# Tuning a minibinder against the STAS domain of Arabidopsis sulfate transporter 3.1

The starting design is a 67-residue minibinder that lies along a strand of the STAS domain of sulfate transporter 3.1 from Arabidopsis thaliana. Every structure and outcome described here is a computational prediction, not a measurement.

Target sequence: QYPSSRTVPGILILEIDAPIYFANASYLRERIIRWIDEEEERVKQSGESSLQYIILDMSAVGNIDTSGISMMVEIKKVIDRRALKLVLSNPKGEVVKKLTRSKFIGDHLGKEWMFLTVGEAVEAC

Starting design: NPPPYVRGRVSYDLLGDRDALNVYLANTPDGIAEARRKAEDIVAQLRSDGIKASYDIAPWDPRLDHQ

The predicted pose of the binder on its target:
Amino acid sequence: QYPSSRTVPGILILEIDAPIYFANASYLRERIIRWIDEEEERVKQSGESSLQYIILDMSAVGNIDTSGISMMVEIKKVIDRRALKLVLSNPKGEVVKKLTRSKFIGDHLGKEWMFLTVGEAVEAC
Amino acid sequence: NPPPYVRGRVSYDLLGDRDALNVYLANTPDGIAEARRKAEDIVAQLRSDGIKASYDIAPWDPRLDHQ
């Protein structure tokens, strides 16, 4: 059965379509955090349901380096400080391997917060 | 029936690559306006740093993208 044509309140969906290397990690971190801050303020002022989940789709991320992993840790810390939940969607094989080896998956993000599609992630929230 | 989301896609040139960051919001007049505002804000910031950037707004359905 297909879900409703309406969006689920309390969820912000973002997608990175770039490799996450030293050169662009700070741009991505800064811009992602800015959009999270803006959305949190927007829903607060509009009287909508509070923001609860940030779904970050990584299906278009071709690779990640140590700077990119540090960016992911920092974004996770920012999200945690705001009492939000980070949800990952569809990281590809190389990215999944590096996130696992670095213990980002495990130490920072439980496997139960990872999904194969954005649609499945929305349904879980 | 229109898709449930709109995508605000900010595209930019960095070190010879065309990269993007996307936000997905409700496909309603308010959501479309907000996606545009969010995208325009980031594009303006990137351009102020000397980075070529542009944006587009398009309907998006998470179920069709992954099927």
């Amino acid at each position: 059965q297909y879900p409703s044509s309406r969006t689920v309140p309390g969820i912000l969906i973002l997608e990175i379509d770039a490799p996450i290397y030293f050169a662009n990690a700070s741009y991505l971190r800064e811009r992602i955090i800015r959009w999270i801050d803006e959305e949190e303020e927007r829903v607060k002022q509009s009287g909508e349901s509070s923001l609860q989940y940030i779904i970050l789709d990584m299906s278009a991320v071709g690779n990640i380096d140590t700077s990119g992993i540090s960016m992911m840790v920092e974004i996770k810390k920012v999200i945690d400080r705001r009492a939000l939940k980070l949800v990952l969607s569809n990281p590809k094989g190389e990215v999944v391997k590096k996130l696992t080896r670095s213990k980002f998956i495990g130490d920072h993000l439980g496997k139960e917060w990872m999904f194969l599609t954005v649609g499945e992630a929305v349904e879980a929230c | 029936n229109p898709p449930p989301y709109v995508r605000g896609r900010v595209s930019y040139d960095l070190l010879g690559d065309r990269d993007a960051l996307n936000v997905y919001l409700a496909n309603t007049p308010d959501g479309i306006a907000e996606a545009r505002r969010k995208a325009e804000d980031i594009v303006a910031q990137l351009r102020s740093d000397g980075i070529k950037a542009s944006y587009d707004i398009a309907p998006w359905d998470p179920r069709l993208d992954h099927q």

The binder's second strand pairs with the target's, with backbone hydrogen bonds from binder A20, N22 and Y24 to target D17, E15 and I13. Alongside, the binder's first helix rests against a target helix bearing Y27, R31, W35, E38 and E39. Each trial makes substitutions in the current lead, the best binder so far.

## Trial 1: D19->L, N22->S and K38->Y

Binder D19 touches target A18 and hydrogen-bonds to N24. Binder N22 bonds to target E15, while binder K38 meets target W35 and forms salt bridges with E38 and E39.

The combination ranks far worse. The binder cannot be placed reliably, so there are no new contacts to show which substitution is responsible.

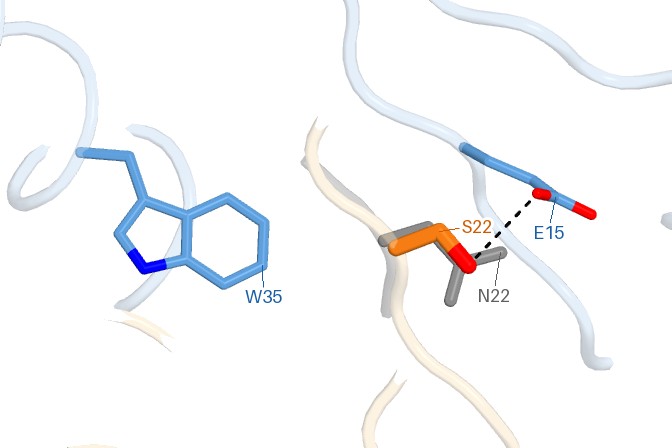
Binder N22->S near target E15 and W35, with the old side chain gray, the new one orange and target residues blue. Here and below, any dashes link polar atoms that lie close in one sampled model; the text follows the consensus of the predictions, so the two can differ.

## Trial 2: D17->R

Binder D17, on the second strand, has no consistent contact with the target.

Arginine is predicted to be tolerated, and the current lead stays. It reaches target P19, but losses elsewhere, including hydrogen bonds to target N24 and R31, may offset that gain.

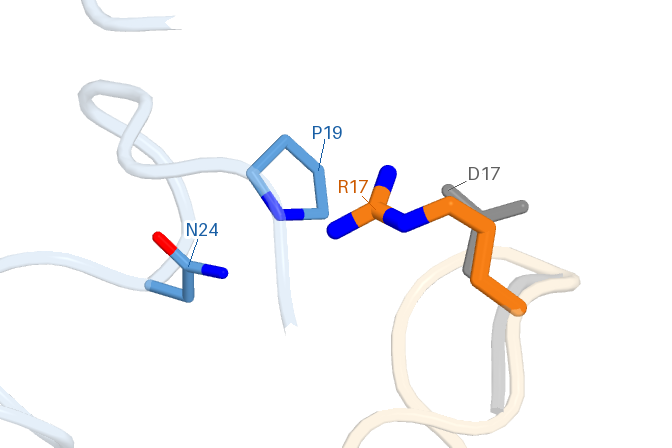
Binder D17->R with target P19 and N24.

## Trial 3: H66->Y

Binder H66 sits in the C-terminal loop, against target T117.

This substitution is predicted to be severely damaging. No dependable binding arrangement emerges, leaving the cause unexplained.

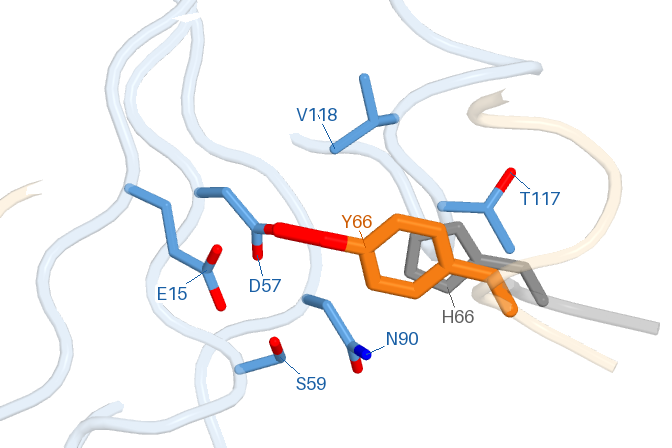
Binder H66->Y with target D57, N90, T117 and V118.

## Trial 4: L15->E, D19->F and H66->Y

Binder loop residues L15 and H66 touch target A23 and T117 respectively, and binder D19 meets target A18 and N24.

Together, the changes are expected to hurt. Binder E15 loses contact, and F19 lies against target A18, P19 and N24 without the hydrogen bond. Binder Y66 bonds to target D57 and touches N90, T117 and V118. The losses at positions 15 and 19 may matter, but H66->Y already fares badly alone.

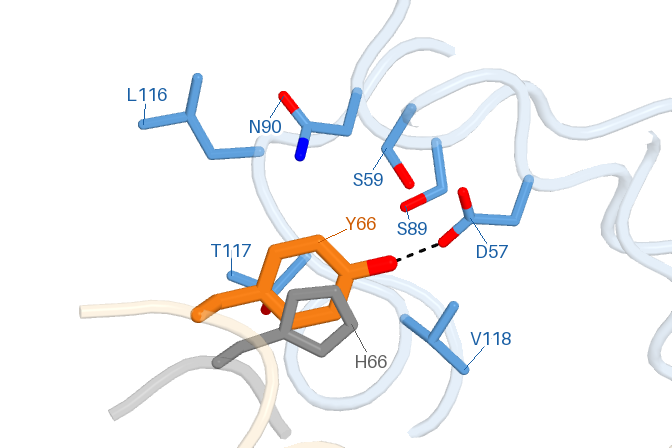
Binder H66->Y among target D57, N90, T117 and V118.

## Trial 5: D17->R, N22->S and E34->R

Binder D17 has no steady partner, and N22 bonds to target E15. On the first helix, binder E34 touches target R42 and sits near the like charges of target E38 and E39.

This variant ranks better and becomes the current lead, carrying all three substitutions forward. Binder R17 touches target P19, and S22 keeps only the backbone bond to target E15. Binder R34 forms a salt bridge with target E39, though it lies near positive R42. Better charge matching is one possible reason, but the credit cannot be assigned.

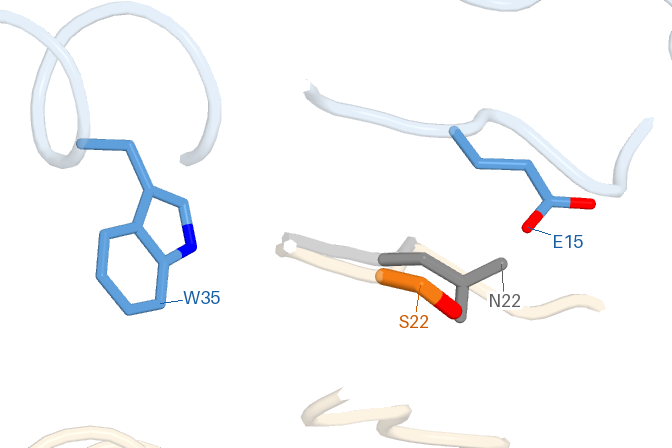
Binder N22->S beside target E15 and W35.

## Trial 6: I42->F

In the current lead, binder I42 on the first helix contacts only target R31.

Phenylalanine is predicted to improve binding and is kept. Its ring reaches target Y27, R31 and W35, and binder L21 regains contact with target W35. The larger, flat side chain probably fills the space between the target's aromatic residues more completely.

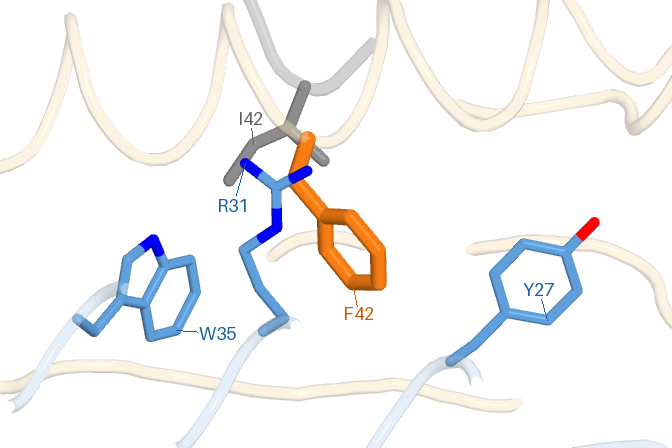
Binder I42->F with target Y27, R31 and W35.

## Trial 7: Y5->S

Binder Y5, on the first strand, rests against target T7 and I13.

The ranking hardly moves, and tyrosine stays. Serine hydrogen-bonds to target T7 and the backbone of R6 and T7, which may compensate for the lost ring.

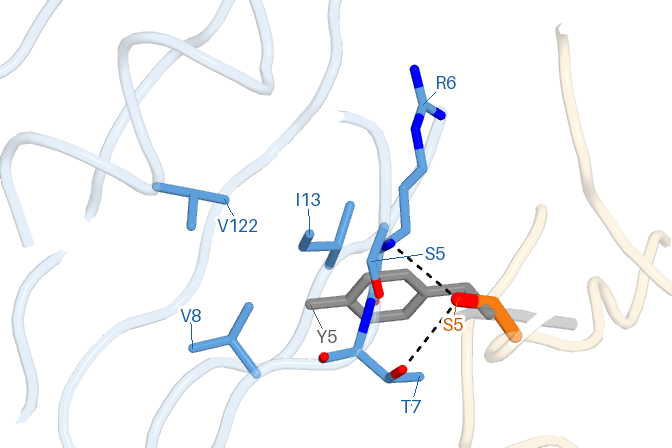
Binder Y5->S near target R6, T7 and I13.

## Trial 8: W60->M

Binder W60 leans on target V118 from a loop.

Methionine is predicted to be tolerated but is not adopted. It makes no lasting target contact, suggesting that the tryptophan's contact contributes little.

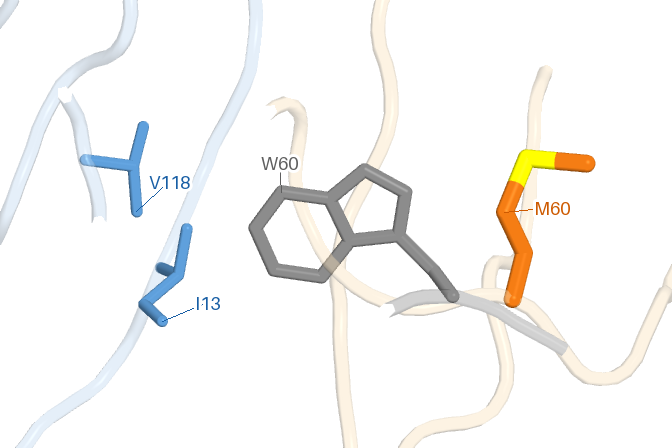
Binder W60->M with target I13 and V118.

## Trial 9: Y24->I

On the pairing strand, binder Y24 shares a backbone bond with target I13, touches I13, L14 and E15, and hydrogen-bonds to E15.

The variant ranks level with the current lead, which stands. Isoleucine retains the backbone bond and contact with target I13, while binder R7 and R9 form salt bridges with target E15. The backbone pairing seems to matter more than the ring.

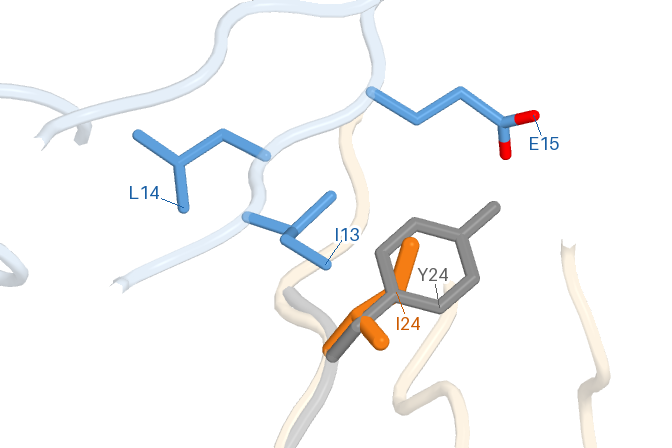
Binder Y24->I alongside target I13, L14 and E15.

## Trial 10: K38->Y

Binder K38, on the first helix, lies against target W35 and pairs its charge with target E38 and E39.

Tyrosine is expected to help slightly and joins the current lead. It contacts the same residues and hydrogen-bonds to target E39, while binder R37 regains a salt bridge with target E38. A ring with a polar tip plausibly suits this mixed aromatic and acidic patch. Its presence in the poor combination of trial 1 was thus little guide to its effect here.

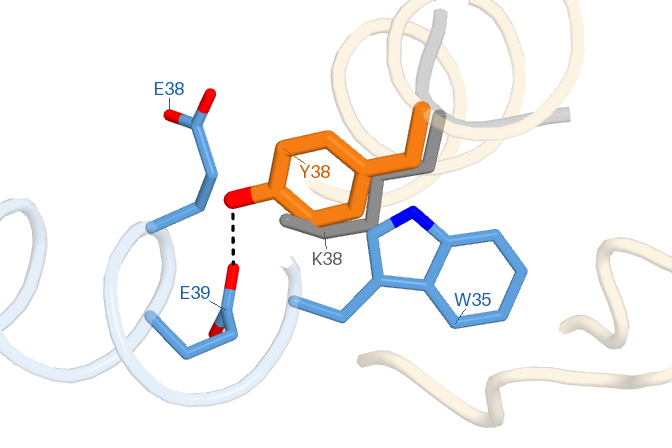
Binder K38->Y with target W35, E38 and E39.

## Trial 11: Q45->E

Further along the helix, binder Q45 touches target Y27 and hydrogen-bonds to R31.

The substitution is predicted to impair binding. Glutamate gains a salt bridge with target R31 but sits near target E30, and that repulsion may outweigh the attraction.

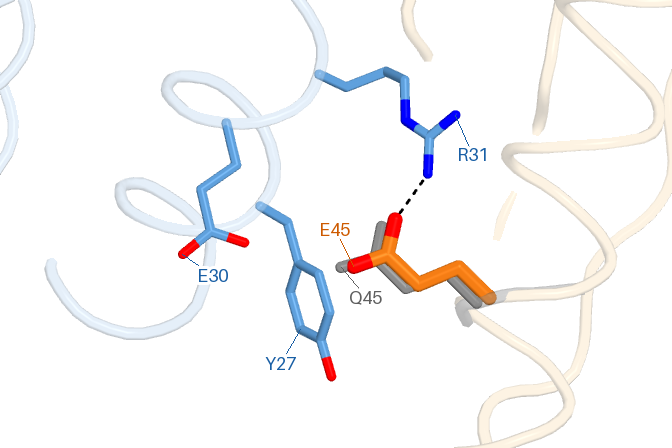
Binder Q45->E near target Y27, E30 and R31.

## Trial 12: V23->I, Q45->L and L64->R

Binder V23 touches target L14 and W35 from the pairing strand. Binder Q45 meets target Y27 and R31, and binder L64, in a loop, touches target P3.

This set ranks slightly worse. Binder I23 adds target L12, but L45 only grazes its neighbors and R64 loses contact. Giving up the hydrogen bond to target R31 or the contact with P3 could explain the dip, though neither is isolated.

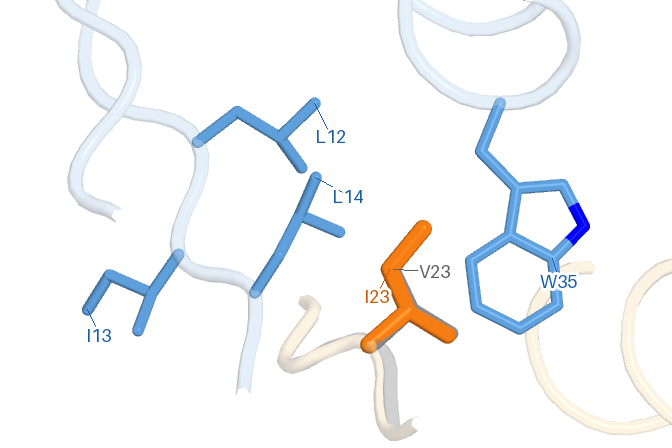
Binder V23->I with target L12, I13, L14 and W35.

## Trial 13: D19->E, V23->I and D41->E

Binder D19 contacts target A18 and N24, and binder V23 contacts target L14 and W35. Binder D41, on the helix, sits near the like charge of target E38.

These conservative changes are predicted to be tolerated, and none is carried forward. Binder E19 adds a hydrogen bond to target Y21, I23 again reaches target L12, and E41 remains near target E38. Extra contacts do not necessarily raise the ranking.

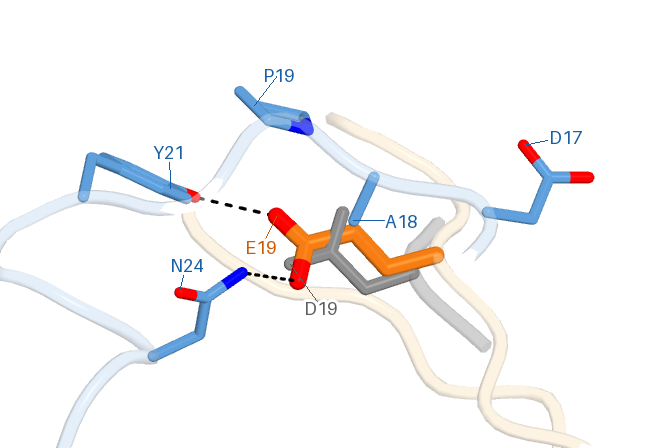
Binder D19->E near target A18, Y21 and N24.

## Trial 14: L46->F

Binder L46, on the first helix, sits against target Y27.

Here phenylalanine ranks far worse. It still touches target Y27, but binder L21 loses target R31, I32 and W35. The bulkier ring may wedge the surfaces apart, disturbing the hydrophobic center of the interface.

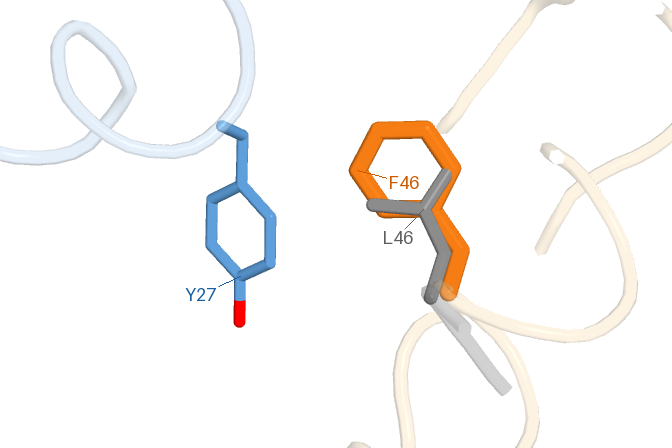
Binder L46->F beside target Y27.

## Trial 15: R34->E

Binder R34 forms a salt bridge with target E39 and touches R42. This substitution restores the starting residue.

No real change in binding is predicted, and arginine stays. Glutamate keeps the contact with target R42 and loses the bridge. That bridge appears dispensable, at least with binder Y38 present, which weakens the charge-matching explanation for trial 5.

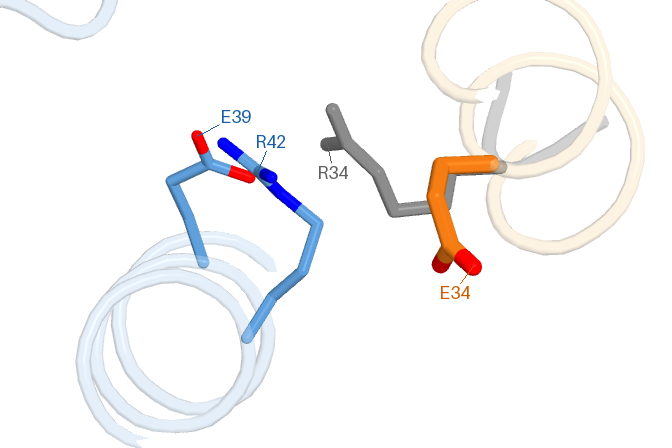
Binder R34->E with target E39 and R42.

## Trial 16: A26->D

Binder A26, on the second strand, only brushes target T7.

Aspartate ranks about the same and is not kept. It hydrogen-bonds to target T7, a gain perhaps balanced by the cost of shedding water.

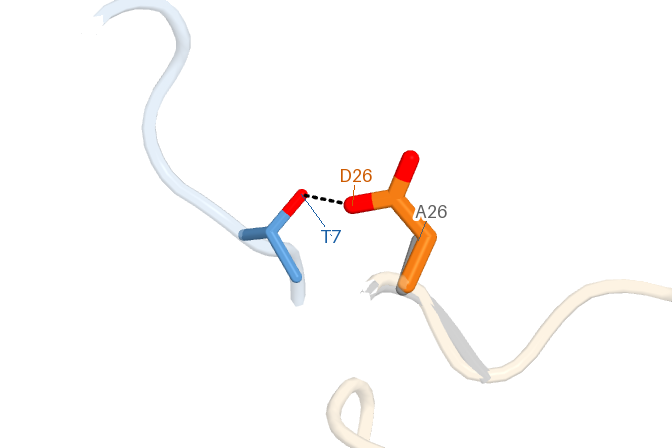
Binder A26->D next to target T7.

## The final design

The overall best is the trial 10 design, which carries D17->R, N22->S, E34->R, K38->Y and I42->F. It ranks far better than the start, and its interface is predicted with confidence.

Final sequence: NPPPYVRGRVSYDLLGRRDALSVYLANTPDGIARARRYAEDFVAQLRSDGIKASYDIAPWDPRLDHQ

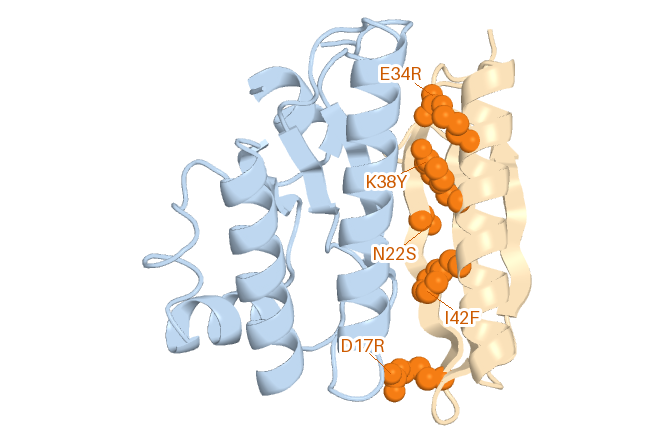
The final complex, with the target pale blue, the binder pale orange and side chains that differ from the start as orange spheres.

## What this target wants

The predictions favor a binder strand whose positions 20, 22 and 24 pair with target D17, E15 and I13. These are backbone bonds, and they survive with serine at 22 or isoleucine at 24. Between them, hydrophobic binder L21 and V23 reach toward target W35.

On the binder's helix, the predictions favor phenylalanine at 42, against target Y27, R31 and W35, and more modestly tyrosine at 38, beside target W35, E38 and E39. They prefer neutral, polar glutamine at 45 and leucine at 46. An acidic residue at binder position 19 preserves the hydrogen bond to target N24, while hydrophobic replacements appear only in combinations that rank worse. Binder positions 5, 17, 26, 34 and 60 accept the alternatives tried.

The changes to avoid, by these predictions, are phenylalanine at binder position 46, a negative charge at 45 near target E30, and tyrosine at 66.